# A nanobody against a sigma factor-like helix-turn-helix protein

An arginine projects from one of the target's helices, and two loops of the starting nanobody meet around it. The target is a sigma factor-like helix-turn-helix DNA-binding protein from Flavobacteriaceae. All structures and binding effects here are computed predictions and should not be taken as laboratory results.

Target sequence: MKTYSYDVPQDIFIRYQKAFEQVLDARHYEILRLRVEDGLGFSEIAKLYGLSTEYIRQCAELTFETLEQTGYVGKRVISK

Starting nanobody: QVKLEESGGGLVQAGGSLRLSCAASERTFRRNEMAWFRQAPGAEREFVAVISGRFQNPYYADSVKGRFTISRDNAKVTVYLQMNNLKREDTAVYFCAVLGAGLNPQDPSDYDYWGQGTQVTVSS

Predicted complex (target, then binder):
């Protein structure tokens, strides 16, 4: 069974950072930035916002899906 | 002048339903997170639900999850709260609010704008 990474590569984030600010809701953009720039995990971000880890993960997945639909990222197979 | 106008409150029997609306005067709020809070007599304001702007991604307090649904219509700059299976403990004044620059959507001090509230009373 294949699994996929929902992580946005750092070089892609740096290159398109302003475009991402325009297409994402502010919270979703900030979650992306915290993961890419600061290396924070979902539970650490959840504590910052007073939200559940599951909700933060859901936000990150929606962000990736949005960026995939616009052609900035593609799913990467984690396990083979 | 920023205005948030709640409507749809009233008296309803336990097990019943109500739909609250909150119309915002500023179209720029289409990108803001917007939330519902409630306050029973003698209690502090309690977080109910929040919804993101463009993605319309909702988050609920545990006490209402599965019974309440937050939604929004960005063309009308309006947020809704569908309340089903109402219980007597849901009796409160319900407030609409717009999240400002703050980080914590469950903290009322992070909200910059508030409506005047609409009363919901659940009878047996």

That arginine, Arg27, forms a salt bridge with Glu33 in the binder's CDR1 and also touches CDR3. Nearby, target Asp25 makes hydrogen bonds with CDR2. Each mutant is compared with the parent sequence, meaning the best design so far.

## CDR3 and CDR2 against the helices

Problem: What does G102P do in the binder's CDR3?

Solution: It is predicted to strengthen binding. Gly102 has no stable contact, whereas proline rests against target Ala26, Arg27 and Glu30, although binder Leu103 loses touch with target Tyr49. The ring probably helps by adding contact surface and stiffening the loop. G102P enters the parent sequence.

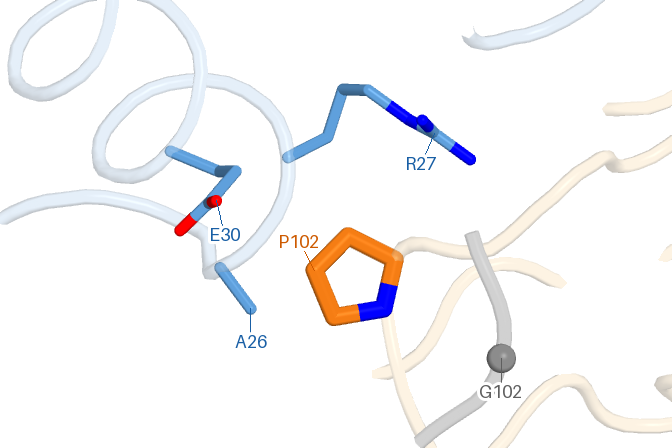
G102P beside target Ala26, Arg27 and Glu30, with the old residue gray, the new one orange and the target's residues blue. Only one of the repeated predictions is pictured each time, with dashes for its possible hydrogen bonds; the discussion ignores those that don't recur across predictions.

Problem: How does N57Y fare in CDR2?

Solution: The prediction is about level, so Asn57 stays. Tyrosine keeps the contacts with target Tyr55, reaches Gln58, Cys59 and Leu62, and trades a hydrogen bond to His28 for one to Gln58. The gains and the loss may cancel.

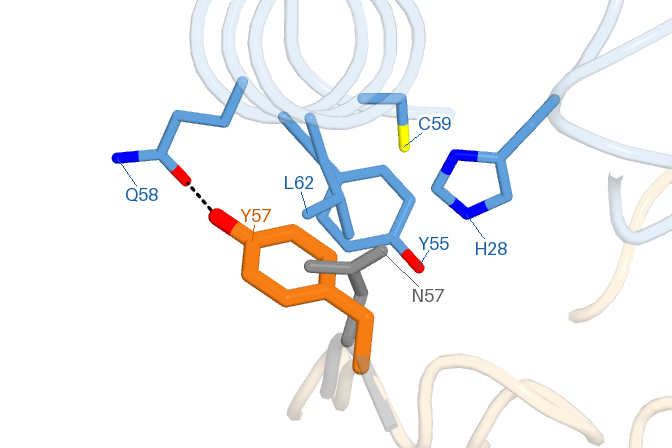
N57Y with target His28, Tyr55, Gln58, Cys59 and Leu62.

Problem: What follows when P105Y puts an aromatic ring into CDR3?

Solution: This mutant underperforms badly in silico. Pro105 lies against target Leu51, but with tyrosine no reliable binding arrangement emerges. The site may need proline's compactness or its hold on the backbone.

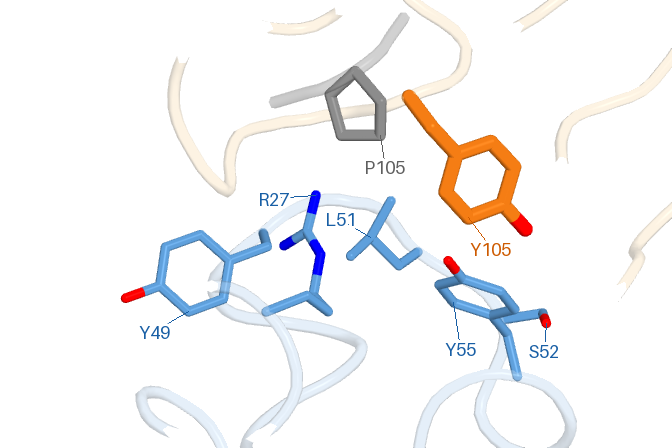
P105Y with target Arg27, Tyr49, Leu51, Ser52 and Tyr55.

Problem: Does S52V, in CDR2, make a difference?

Solution: It is expected to hurt greatly. Binder Ser52 only grazes target Asp25, His28 and Tyr55, yet the valine mutant cannot be placed with confidence. A branched, nonpolar group probably fits poorly in this polar spot.

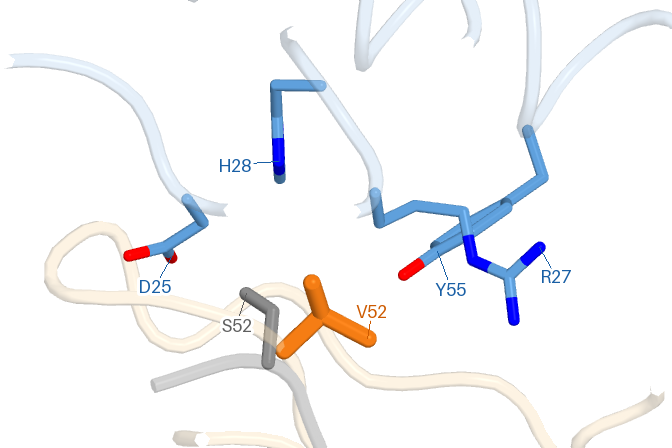
S52V overlaid on the parent's pose, with target Asp25, Arg27, His28 and Tyr55.

Problem: What about P105F, an aromatic ring without the hydroxyl?

Solution: It comes out behind in the prediction. Proline's contact with target Leu51 again gives way to an uncertain complex, suggesting that tyrosine's hydroxyl is not the whole difficulty.

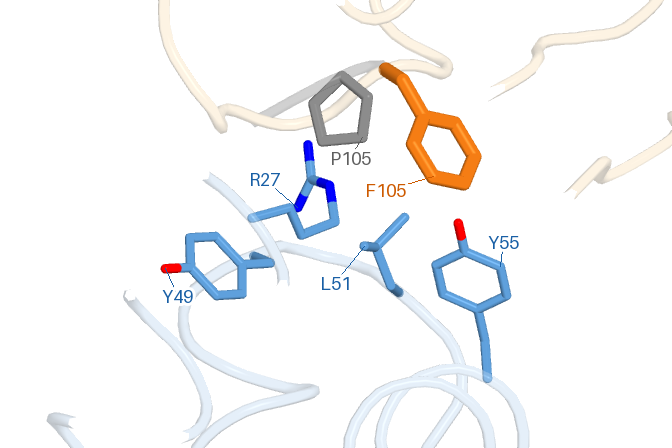
P105F with target Arg27, Tyr49, Leu51 and Tyr55.

Problem: What happens when F55Y adds a hydroxyl in CDR2?

Solution: The mutation is predicted to weaken binding. Binder Phe55 nestles among target Leu24, Asp25, His28, Leu62 and Thr66, with a backbone hydrogen bond to Asp25. The mutant has no dependable pose, perhaps because a hydroxyl is crowded or poorly paired in this partly nonpolar pocket.

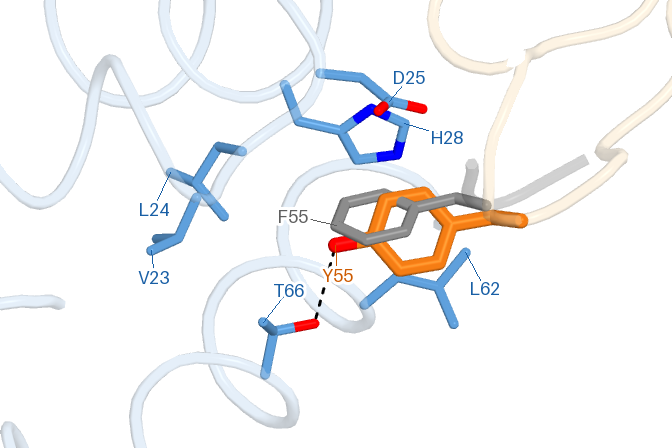
F55Y with target Val23, Leu24, Asp25, His28, Leu62 and Thr66.

## Around target Tyr49 and Arg27

Problem: How does the hydrophobic mutation N104I affect CDR3?

Solution: Predicted binding hardly moves, and Asn104 stays. Both side chains lean on target Tyr49. Binder Pro105 gains contact with target Arg27 while binder Phe55 loses target Leu62, possibly an even exchange.

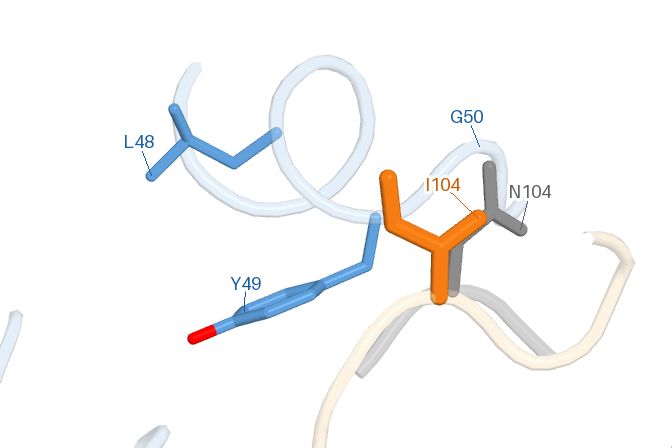
N104I with target Leu48, Tyr49 and Gly50.

Problem: What does E33D, a shorter acid, do in CDR1?

Solution: It is expected to hurt. Glu33 lies along target Arg27 and forms the salt bridge, whereas the aspartate mutant's placement is uncertain. The charge is unchanged, so reach is probably what matters.

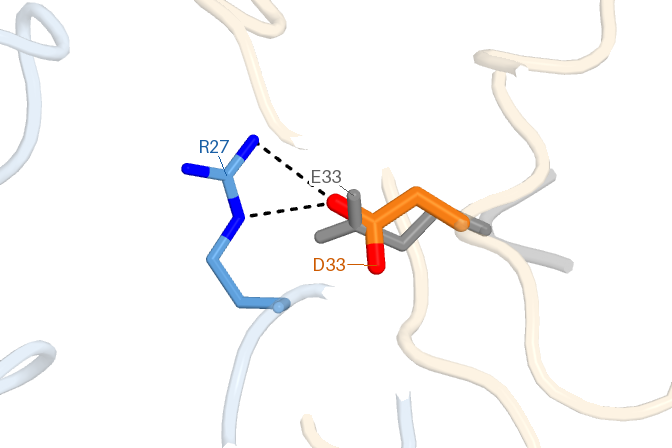
E33D with target Arg27.

Problem: How does P102M compare with the proline now in CDR3?

Solution: Methionine underperforms in silico. It touches target Ala26 and makes a backbone hydrogen bond to Arg27, but gives up proline's packing against Arg27 and Glu30. A new bond from binder Arg31 to the backbone of target Glu21 apparently does not compensate.

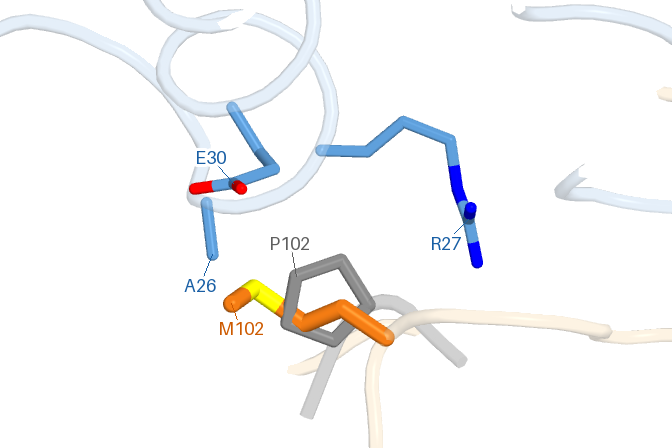
P102M with target Ala26, Arg27 and Glu30.

## The CDR1 and CDR2 side

Problem: What if R31L removes a charge from CDR1?

Solution: The mutant ties in the prediction and is not kept. Arginine's hydrogen bond to the backbone of target Gln22 disappears, and leucine merely brushes Asp25. That aspartate gains a bond to binder Ser52 and loses one to Gly53. Arg31 seems dispensable.

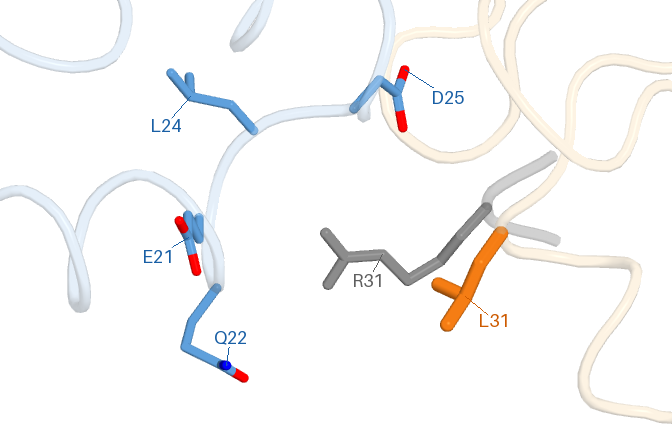
R31L with target Glu21, Gln22, Leu24 and Asp25.

Problem: What comes of N57Q, which lengthens an amide in CDR2?

Solution: It comes out ahead in the prediction. Glutamine preserves the hydrogen bond to target His28 and the contacts with Tyr55, and extends to Cys59 and Leu62. Unlike tyrosine, it adds packing without sacrificing His28, which may explain the difference. N57Q joins G102P in the parent sequence.

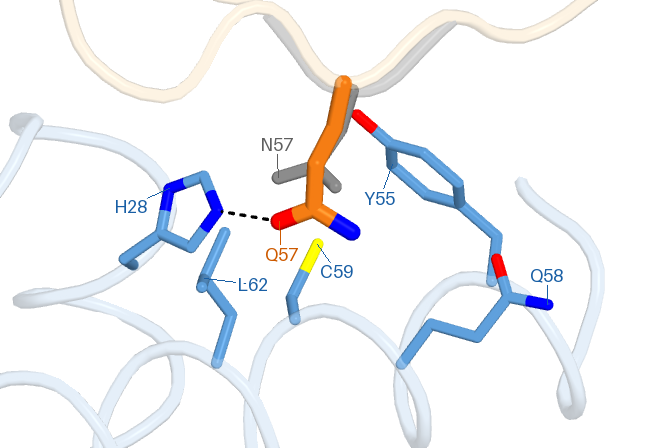
N57Q with target His28, Tyr55, Gln58, Cys59 and Leu62.

Problem: How does CDR2 respond to G53Y?

Solution: Binding is predicted to weaken. Glycine's backbone hydrogen bond to target Asp25 dwindles to a faint touch, and binder Gln57 loses its backbone bond to target Tyr55. Binder Ser52 and Arg54 gain contacts with target Asp25 and Leu24 respectively, but the added bulk probably distorts the loop.

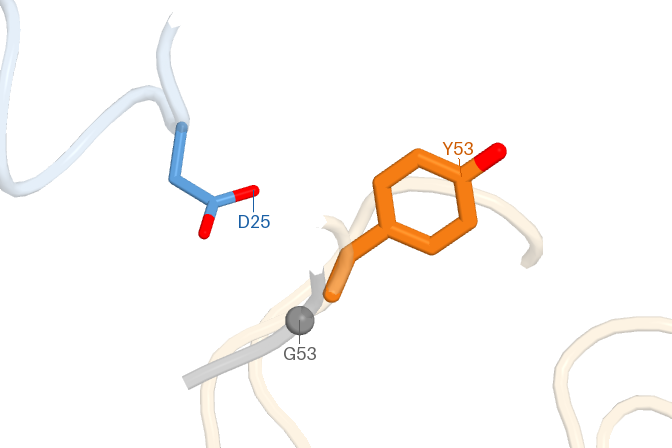
G53Y with target Asp25.

Problem: And a tyrosine in CDR1, through N32Y?

Solution: It performs much like the parent sequence in silico and is set aside. Neither residue steadily engages the target, which plausibly explains the result.

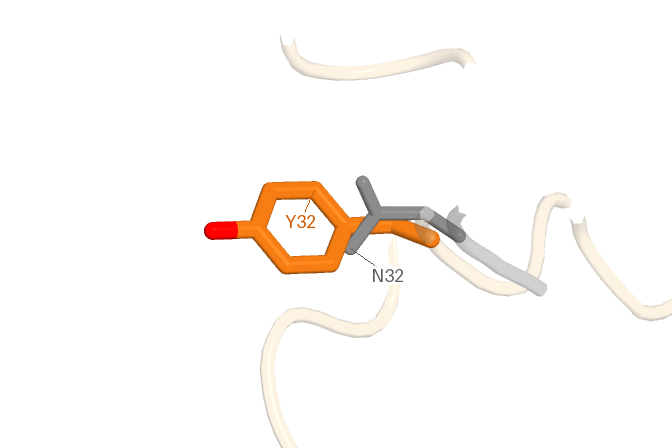
N32Y, with no target residue near enough to draw.

Problem: What is the effect of F55G, which removes a CDR2 side chain?

Solution: It falls far behind in the prediction. Glycine holds none of phenylalanine's contacts. Binder Arg54 also loses its bond to target Gln22, though it gains packing against Asp25, and binder Arg31 gains a backbone bond with target Ala26. The emptied pocket is the likely cost.

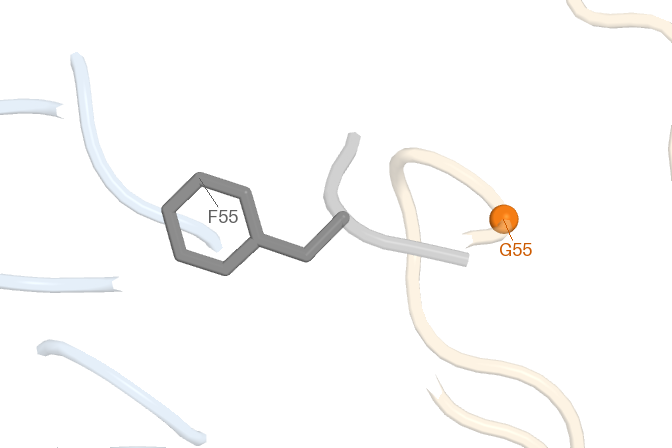
F55G, with the old binder overlaid on the new pose and no target residue near enough to draw.

Problem: Does R31N, a small polar residue in CDR1, change anything?

Solution: It is expected neither to help nor to hurt, so Arg31 remains. In this parent sequence, arginine only skims target Glu21, Gln22, Leu24 and Asp25. Asparagine skims Asp25 alone, while binder Arg54 settles against that aspartate. Position 31 again looks tolerant.

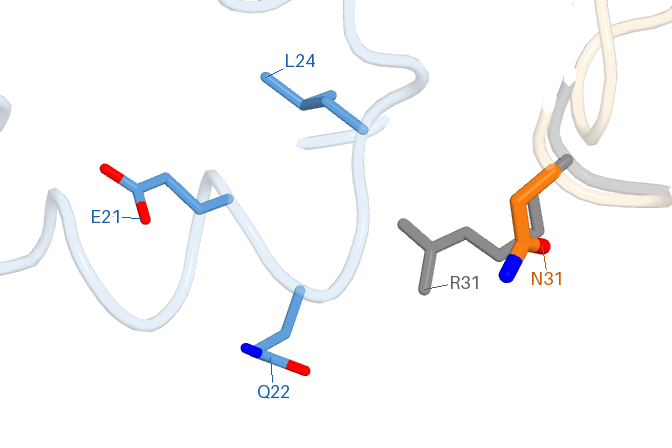
R31N with target Glu21, Gln22 and Leu24.

## CDR3 and the serine of CDR2

Problem: What does a positive charge do in CDR3, through N104R?

Solution: This mutant outperforms the parent sequence in silico, and N104R is carried forward. Arginine, like asparagine, lies against target Tyr49, and binder Pro105 gains contact with target Arg27. The neutral N104I shares that gain, so it is an incomplete explanation. Arginine may pair favorably with the aromatic ring, and it spares the Phe55 contact that the isoleucine mutant loses.

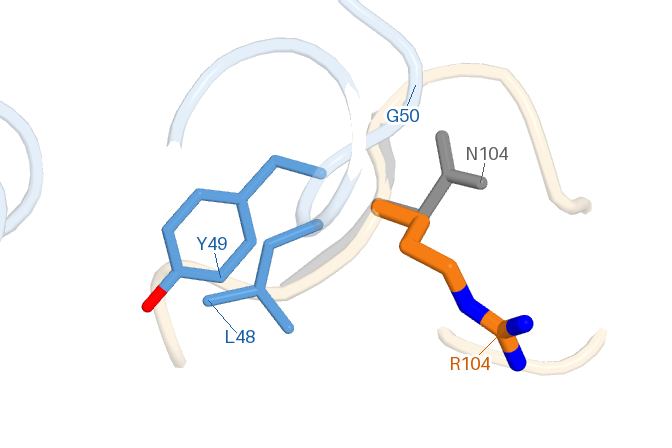
N104R with target Leu48, Tyr49 and Gly50.

Problem: How does arginine fare in CDR2, as S52R?

Solution: It is predicted to weaken binding sharply. Binder Ser52 now hydrogen-bonds to target Asp25, and the mutant yields no trustworthy pose. Although arginine could complement the acid, this result and S52V together suggest too little room.

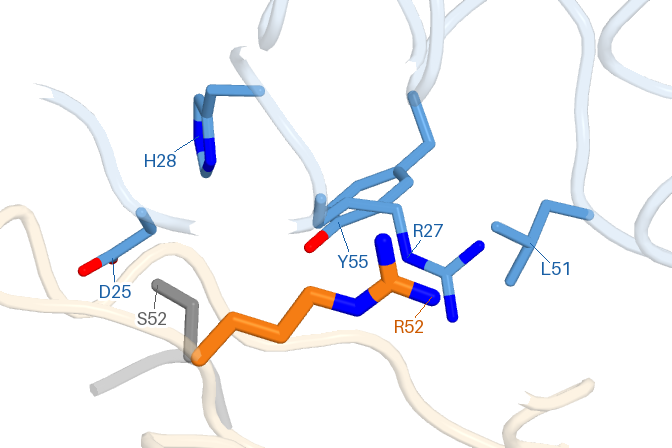
S52R overlaid on the parent's pose, with target Asp25, Arg27, His28, Leu51 and Tyr55.

Problem: What about a lysine in CDR3, through A101K?

Solution: The prediction is essentially unchanged, and Ala101 stays. Neither side chain makes a lasting target contact, so the charge probably finds no partner.

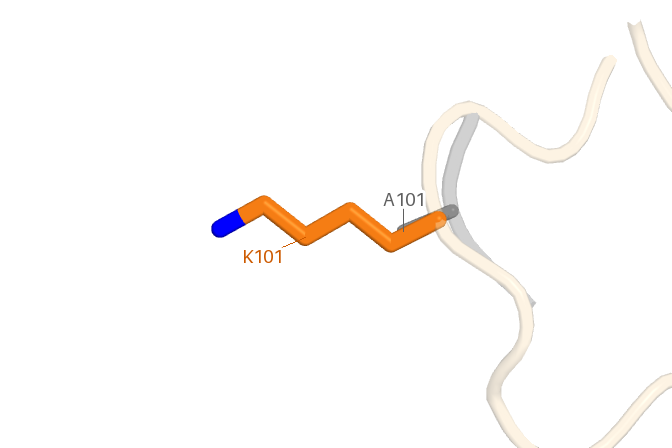
A101K, with no target residue near enough to draw.

## The whole interface

The best design is G102P/N57Q/N104R, which comes out far ahead of the start in the prediction and has a confidently modelled interface.

Final nanobody: QVKLEESGGGLVQAGGSLRLSCAASERTFRRNEMAWFRQAPGAEREFVAVISGRFQQPYYADSVKGRFTISRDNAKVTVYLQMNNLKREDTAVYFCAVLGAPLRPQDPSDYDYWGQGTQVTVSS

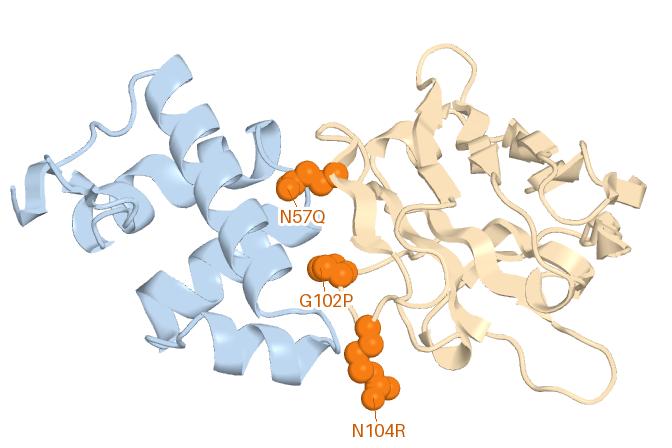
The final complex, with the target pale blue, the binder pale orange and the G102P/N57Q/N104R side chains as orange spheres.

The predictions favor a binder that surrounds target Arg27 with a full-length glutamate at position 33 and prolines at 102 and 105. Beside target Asp25, they favor small residues, Ser52 and Gly53, with Phe55 filling the neighboring pocket. Binder Gln57 supplies an amide that bonds to target His28 while reaching Cys59 and Leu62, and arginine at 104 is the best residue tried against target Tyr49. Binder Arg54, Tyr59, Leu103 and Gln106 add hydrogen bonds, but their preferences are untested.

The mutations tried at binder positions 31, 32 and 101 matter little. The predictions argue against extra bulk at 52 or 53, aromatic rings at 105, methionine at 102, a shorter acid at 33, and either removing the ring at 55 or giving it a hydroxyl.